Mutating a minibinder against a Capnocytophaga phosphatase

The target is a PPM-type phosphatase domain-containing protein from Capnocytophaga, and the sequence shown may be just one domain of it. The site considered here combines helix and loop residues from three stretches of the chain: one near the N-terminus, one about a third of the way along, and one near the C-terminus.

Target sequence: MKFTIKGFVTNKQSELYSDCADSYAFDTKKHRFAISDGVSISFFSEIWSQILVDNYVKDSCEVNSEFISECQKEWQEKIEEIVHLPNVKWFVKTKYSKKDFAAATFIGLEFLQDEKKWIAQFIGDSFLFFVPKNCSDFQYVLKYPSKRDFVFDNYPDYLASTENNQRGELYTSVEEKIKEGTFFLMTDALSEWFISEMKKDIKSAVDLLVNIENQKDFLKIIQEQRDENLLKNDDSTVLIIEVTNDEQEEFSYSVAHFTNLKNRDFKEQKIDEHIPNKQKENQELSVFDKF

The starting binder is a helical miniprotein of 88 residues: MSEDDREILERLKEIAERAQEVYDRIMERSGDDGEEAKEDSEELAQLQQELLEIIAQAANSDNLYLRSKSQKLMDQLNILIEFNREHQ

Folding the sequences together gives this model.
């Protein structure tokens, strides 16, 4: 089986690239893919979402309480390092003193090469979609979360960066066969838009995303959909995995594109972020968040 | 950036600096500094009032980023007000 990978990410229109709390990752040796939507009002959710996706794709272990505990330790260590840097601003120190935590949604996807199965682990309002090859009926689109009456609101379930602050449960689903078609891992704004577009015309919706070749084309589509009020102005991230049967037992991977728009180092984000000319004006305005 | 927008930005910077000074005083405060705690509460109330005026001024700006940042600073200031209450 052959897997073709594309990844695209962009921030809210009114924010900097460095403010984006969406994270995604993959590892083709582990056959693992992950996406996480950091709750932007929580404390260092961009660090938390990144730790979750990176550790998932590097490991071969189940996402369980031990996995989460190790991620929490790593997050705590990074926070301790940051808050003790010189010139850390009062609102960061205040939140740290109040023991604020990060919250993020999570989706992990693993392809089992020997069993020809796939596993999804998920919590929150980010979505995994599988659209079979030549699908023409939305009823045959597989999605997780699978709840028929799912409501996109401001109160998602999430993994928390500190003990006893998780909201909701992490679910695991096993699918007994890897079929030809396309997997999509999407954060909530893009998921809500994609569900709506597929209900109108599955082929058009799928082709719109699958035919994106670079970040510039992705940004153009996102801006057009936002301007038409079809897509909410929120961080927007998609990981696209096309599956074709090449008559081989071993899995082969082709990375067609993978965008990394930001440096998540708090020190660099605070002091010396390199931004295009248009972003220099916004950098001056963002000084209040960092000082 | 317009002249009005730059003025708003400078006023926001001043509020952020004064908020930092209040935070520093709270962290250095000994348990028997009742007059200092009262003065800090009064300064925070003053900062809140000044920031409300700036938010109203920024609402007339076409700069969406400036309007968003003004609201974010109010959220941060309210966190500091609550923090001060917890340390009295």
């Amino acid at each position: 089986m052959k897997f073709t990978i594309k990844g695209f990410v962009t921030n809210k229109q009114s924010e900097l690239y460095s403010d984006c709390a969406d994270s995604y990752a993959f590892d083709t040796k582990k056959h693992r893919f992950a996406i996480s939507d950091g709750v932007s009002i929580s404390f260092f959710s961009e660090i938390w979402s990144q730790i979750l996706v990176d550790n998932y794709v590097k490991d071969s272990c189940e996402v369980n309480s031990e996995f989460i505990s190790e991620c929490q330790k790593e997050w705590q260590e990074k926070i301790e390092e940051i808050v003790h840097l010189p010139n850390v601003k009062w609102f960061v120190k205040t939140k740290y003193s109040k023991k604020d935590f990060a919250a993020a949604t999570f989706i992990g996807l693993e392809f089992l090469q020997d069993e020809k199965k796939w596993i999804a682990q998920f919590i929150g309002d980010s979505f995994l979609f599988f659209v079979p090859k030549n699908c023409s009926d939305f009823q045959y689109v597989l999605k997780y979360p699978s709840k028929r009456d799912f409501v996109f609101d401001n109160y998602p379930d999430y993994l928390a960066s500190t003990e006893n602050n998780q909201r909701g449960e992490l679910y695991t689903s096993v699918e007994e066969k890897i079929k030809e078609g396309t997997f999509f891992l999407m954060t909530d704004a893009l998921s809500e838009w994609f569900i709506s577009e597929m209900k109108k015309d599955i082929k058009s919706a799928v082709d719109l995303l699958v035919n994106i070749e670079n970040q510039k084309d992705f940004l153009k589509i996102i801006q057009e959909q936002r301007d038409e009020n079809l897509l909410k102005n929120d961080d927007s991230t998609v990981l696209i995995i096309e599956v074709t049967n090449d008559e081989q037992e071993e899995f082969s991977y082709s990375v067609a594109h993978f965008t990394n728009l930001k440096n998540r180092d708090f020190k660099e984000q605070k002091i010396d972020e390199h931004i295009p000319n248009k972003q220099k004006e916004n950098q001056e305005l963002s000084v209040f968040d960092k000082f | 950036m317009s002249e009005d927008d730059r003025e708003i930005l400078e006023r926001l910077k001043e509020i952020a600096e004064r908020a930092q000074e209040v935070y520093d005083r709270i962290m250095e405060r000994s348990g028997d500094d009742g007059e200092e705690a009262k003065e800090d509460s009064e300064e925070l109330a003053q900062l809140q009032q000044e920031l409300l005026e700036i938010i109203a001024q920024a609402a007339n700006s076409d700069n969406l980023y400036l309007r968003s940042k003004s609201q974010k600073l109010m959220d941060q200031l309210n966190i500091l007000i609550e923090f001060n209450r917890e340390h009295q």

All structures and outcomes described here are computed predictions, and none is a laboratory measurement. Each design is made from, and compared with, the best one so far, called the template. The first template is the starting binder, which cannot be placed on the target with confidence.

1. What happens when binder tyrosine 23, in helix 1, is changed to glutamine? With the template's placement uncertain, Tyr23 has no known partner. The design ranks lower and is set aside. Its own placement is uncertain too, so contacts cannot say why exchanging an aromatic ring for a polar amide hurts.

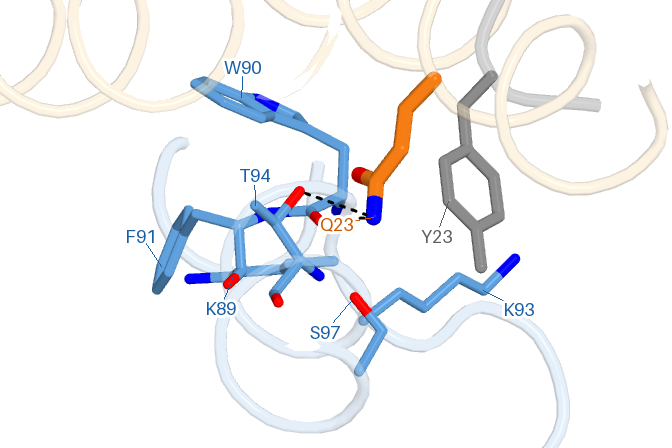
Tyrosine 23 to glutamine near target Lys89, Trp90, Phe91, Lys93, Thr94 and Ser97, with the old side chain gray, the new one orange and target residues blue, as in all the close-ups. In every panel, a dashed line is a polar contact in that particular model; the discussion ignores those that don't recur across predictions.

2. How does the binder fare with glutamate 82 to aspartate, in helix 3? Glu82 has no reliable contacts. The ranking is essentially unchanged, and the template stays. Aspartate keeps the negative charge on a shorter side chain, which may be why it matters little, and the binding mode remains unresolved.

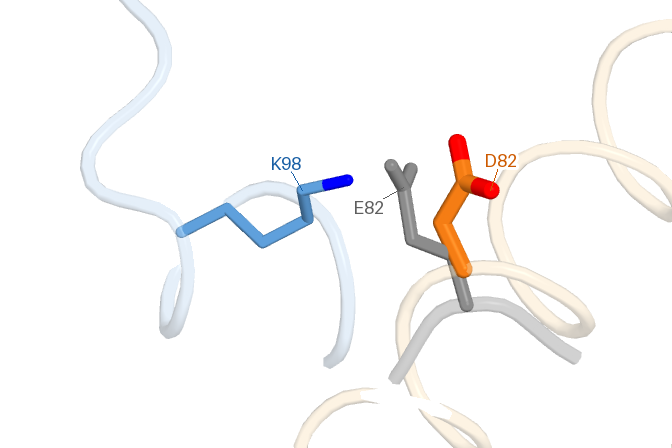
Glutamate 82 to aspartate, shown with target Lys98.

3. What comes of pairing lysine 13 to glutamate, in helix 1, with lysine 72 to asparagine, in helix 3? Neither binder lysine can be assigned a partner. The pair is computed to be unfavorable and is dropped. It reverses one positive charge and removes another, but no dependable complex emerges, and the two effects cannot be separated.

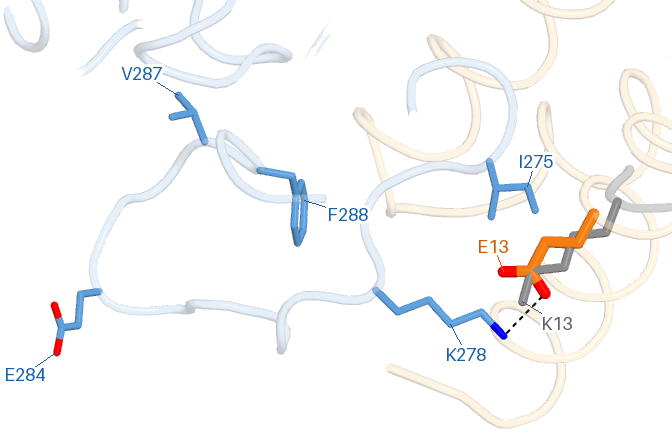
Lysine 13 to glutamate, shown with target Ile275, Lys278, Glu284, Val287 and Phe288.

4. What does binder glutamate 82 to lysine do? What Glu82 touches is still unknown. This design ranks lower and is not kept. Since aspartate is tolerated, a negative charge may suit this position, although there is no trustworthy structure to support that inference.

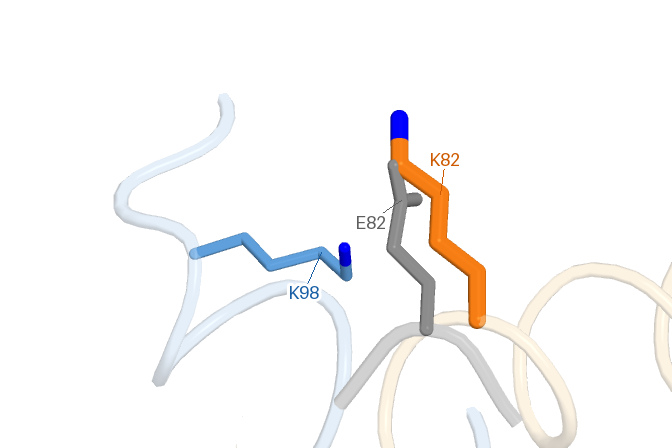
Glutamate 82 to lysine, shown with target Lys98.

5. What is the effect of binder tyrosine 23 to isoleucine? The tyrosine's neighbors on the target remain undefined. The mutation is computed to be unfavorable, so Tyr23 stays. The placement is again doubtful, but the result suggests that hydrophobicity alone does not replace the ring. Isoleucine also branches close to the backbone, which suits a helix only moderately.

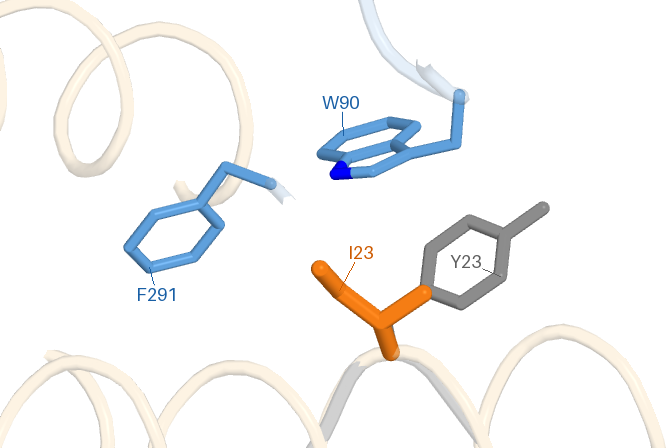
Tyrosine 23 to isoleucine, with the old binder laid onto the new pose and target Trp90 and Phe291 drawn.

6. How do leucine 77 to alanine and glutamate 82 to asparagine act together? Both lie in the binder's helix 3, without established contacts. The design ranks lower and is discarded. It loses hydrophobic bulk at one position and negative charge at the other. Either could be responsible, and the unsettled complex offers no way to choose.

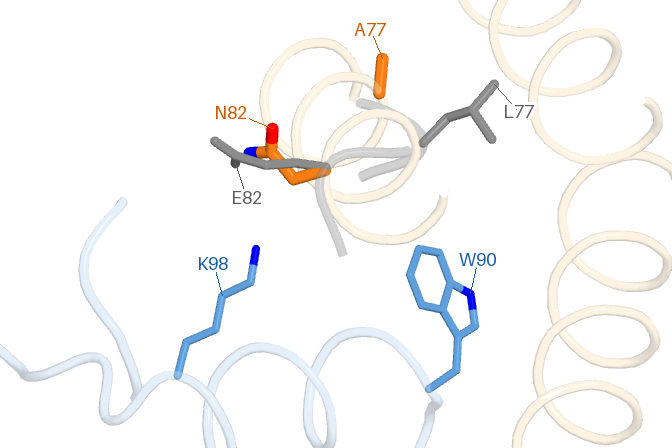
Glutamate 82 to asparagine and leucine 77 to alanine, shown with target Trp90 and Lys98.

7. What follows from arginine 6 to alanine, early in the binder's helix 1? No target partner is known for Arg6. The design ranks about level with the template, which is retained. It still has no clear position on the target, and the long, charged side chain seems to contribute little in this setting.

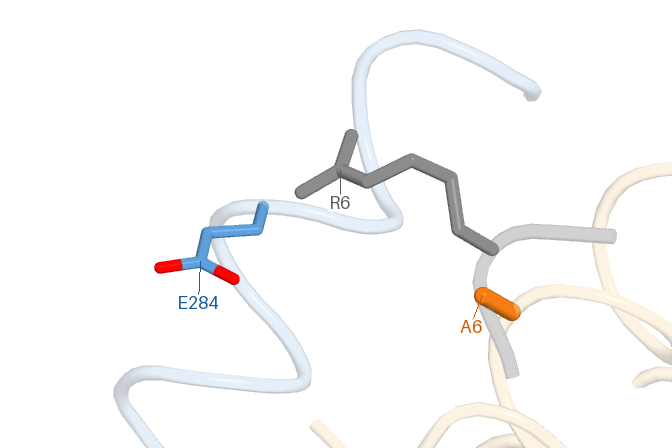
Arginine 6 to alanine, shown with target Glu284.

8. What about alanine 19 to glycine, in helix 1, together with glutamine 76 to lysine, in helix 3? Neither binder residue has a defined contact. The combination is computed to be unfavorable and goes no further. Glycine tends to destabilize helices and lysine adds a charge, but with the docking unreliable, neither can be singled out.

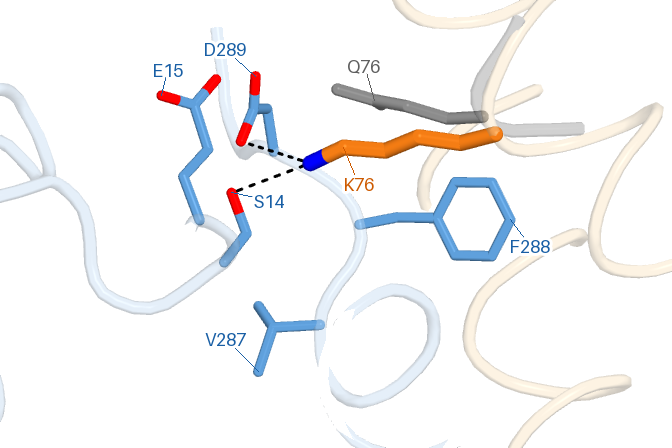
Glutamine 76 to lysine, with the old binder laid onto the new pose and target Ser14, Glu15, Val287, Phe288 and Asp289 drawn.

9. Where do leucine 9 to methionine and glutamine 20 to tyrosine leave the binder? Both are in helix 1, and their partners are undetermined. The design ranks lower, leaving the template in place. One side chain becomes more flexible and the other bulkier, but no credible interface is available to explain the loss.

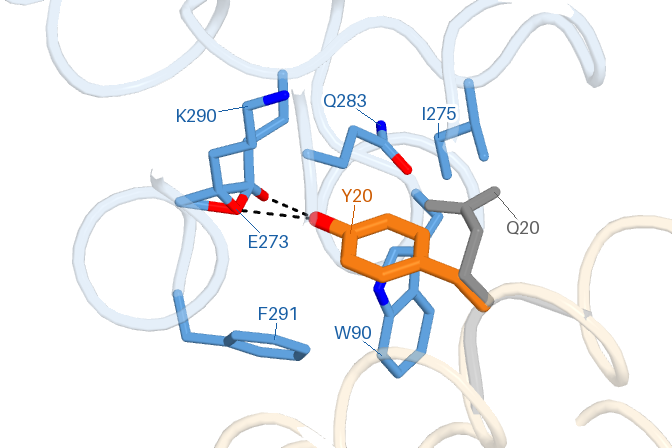
Glutamine 20 to tyrosine, with the old binder laid onto the new pose and target Trp90, Glu273, Ile275, Gln283, Lys290 and Phe291 drawn.

10. What does leucine 80 to isoleucine, in the binder's helix 3, bring? Leu80 has no assignable contacts. The mutation is computed to be unfavorable and is not adopted. The two residues are isomers, so shape or isoleucine's weaker preference for helices may matter, though the complex is too uncertain to tell.

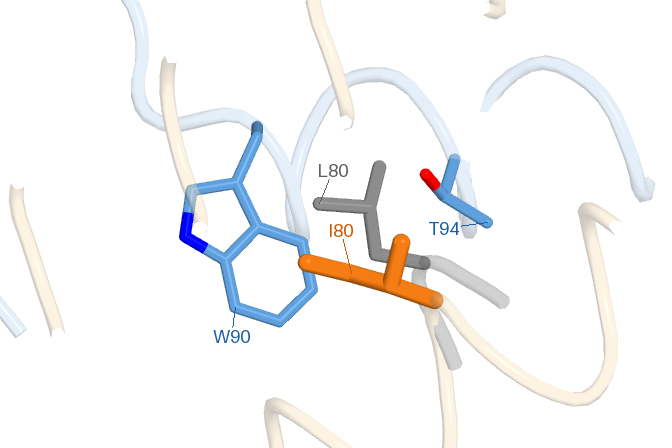
Leucine 80 to isoleucine, shown with target Trp90 and Thr94.

11. How does binder tyrosine 23 to leucine compare? Tyr23 still lacks a defined partner. The design ranks lower and is left behind, its placement unresolved. Leucine is both hydrophobic and well suited to helices, so this result, with those for glutamine and isoleucine, hints that the aromatic ring itself is useful.

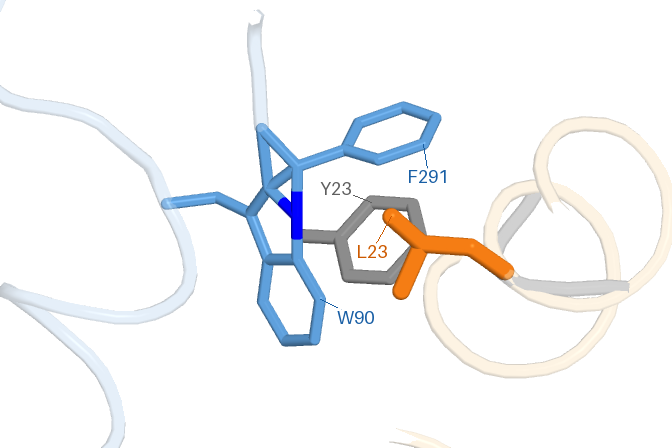
Tyrosine 23 to leucine, with the old binder laid onto the new pose and target Trp90 and Phe291 drawn.

12. What happens with binder glutamine 76 to histidine? Gln76, in helix 3, has no contacts that can be trusted. The design ranks far higher and becomes the template. The binder now has a confident placement, with His76 resting against target Trp90 and Phe91. A flat imidazole ring probably fits these aromatic side chains better than a flexible amide does. That reading is compatible with the lower rank for lysine here, although that design also carried Gly19.

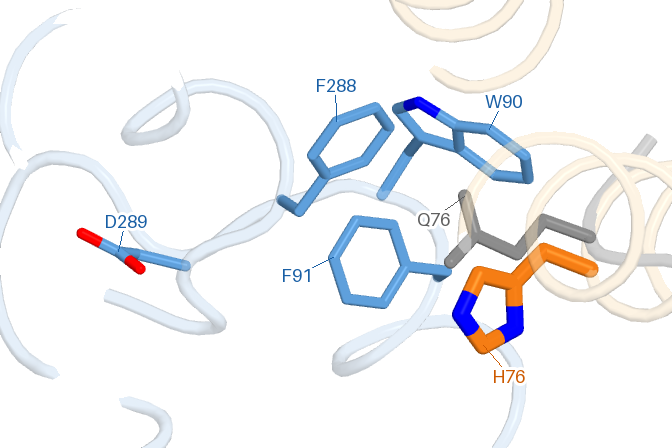
Glutamine 76 to histidine, shown with target Trp90, Phe91, Phe288 and Asp289.

13. With His76 in place, what does binder tyrosine 23 to phenylalanine do? In this template, Tyr23 lies against target Trp90, Lys93 and Thr94. The mutation is computed to be favorable and is carried forward. Phe23 keeps the same partners, while binder Leu9 gains a contact with target Leu285. The local contacts do not explain the gain, but removing the hydroxyl may spare the cost of burying a polar group. Phenylalanine also preserves the ring that glutamine, isoleucine and leucine lack, though those were tried on the earlier template.

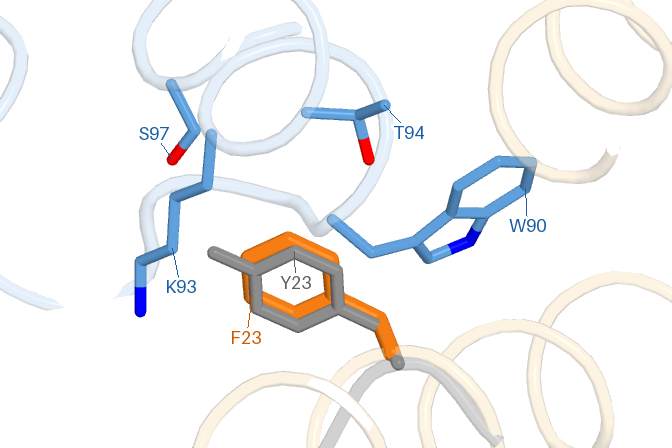
Tyrosine 23 to phenylalanine, shown with target Trp90, Lys93, Thr94 and Ser97.

14. What results from tyrosine 65 to phenylalanine plus lysine 69 to glutamine, both in the binder's helix 3? Tyr65 touches target Leu285, while Lys69 forms a salt bridge with target Asp19 and leans on Phe288. The design ranks higher and takes over as template. Phe65 now meets target Leu16, Asn282 and Ser286 as well as Leu285. Gln69 stays against Phe288 and hydrogen-bonds to Ser286 and the backbone of Val287, and binder Lys72 takes up the salt bridge with Asp19. In helix 1, binder Leu12 moves from target Phe288 to Val287, and Leu9 loses Glu284 and Phe288. Binder Met1 reaches target Leu285. A less polar ring and a neutral hydrogen-bonding amide plausibly fit the target's C-terminal stretch better, but neither mutation can be credited alone.

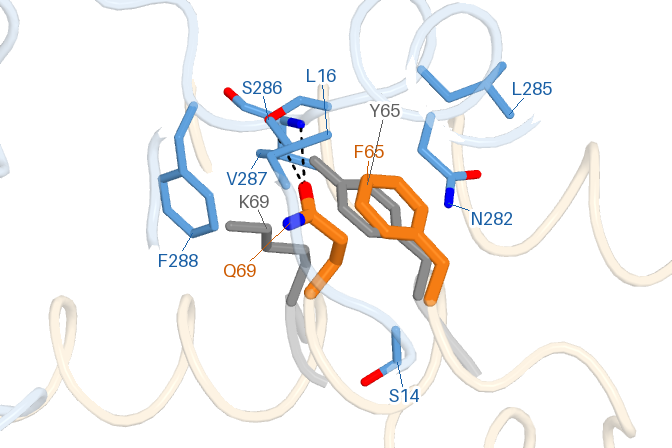
Tyrosine 65 to phenylalanine and lysine 69 to glutamine, shown with target Ser14, Leu16, Asn282, Leu285, Ser286, Val287 and Phe288.

The best design overall carries Phe23, Phe65, Gln69 and His76. It ranks far higher than the start, and its predicted interface is confident.

Final sequence: MSEDDREILERLKEIAERAQEVFDRIMERSGDDGEEAKEDSEELAQLQQELLEIIAQAANSDNLFLRSQSQKLMDHLNILIEFNREHQ

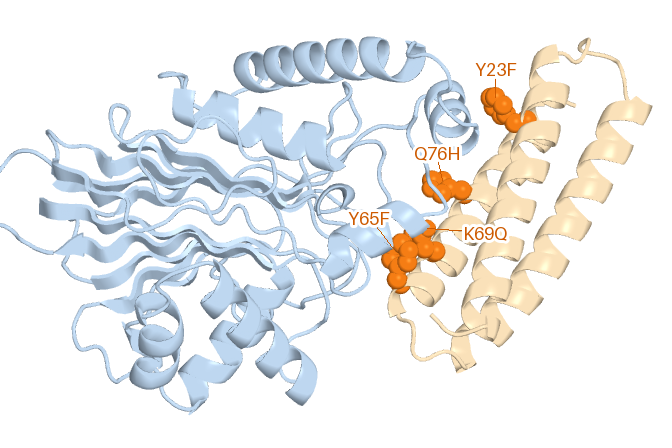
The whole final complex, with the target pale blue, the binder pale orange and the side chains that differ from the start as orange spheres.

The predictions favor a binder that surrounds target Trp90 using helices 1 and 3. Rings suit two binder positions: histidine at 76, against target Trp90, Phe91 and Phe288, and phenylalanine at 23, against Trp90, Lys93 and Thr94. Binder Ala19, Leu73 and Leu80 add nonpolar contact with Trp90, while Gln20 and the backbone of Ala16 hydrogen-bond to it.

Along the target's C-terminal stretch, the predictions favor phenylalanine at binder position 65 together with glutamine at 69, with Met1, Leu9 and Leu12 covering target Leu285 and Val287. Complementary charges flank these contacts: binder Lys72 pairs with target Glu15 and Asp19, and binder Glu86 with target Lys98, which binder Ile79 and Phe83 also touch. Many of these supporting residues were never varied alone, so their roles are read from the modelled structure.

The predictions argue against glutamine, isoleucine or leucine at binder position 23, isoleucine at 80 and lysine at 82. The pairs Glu13 with Asn72, Ala77 with Asn82, Gly19 with Lys76, and Met9 with Tyr20 are also disfavored. All these cautions come from designs with uncertain placement, so they are less secure than the preferences seen in the confident complexes.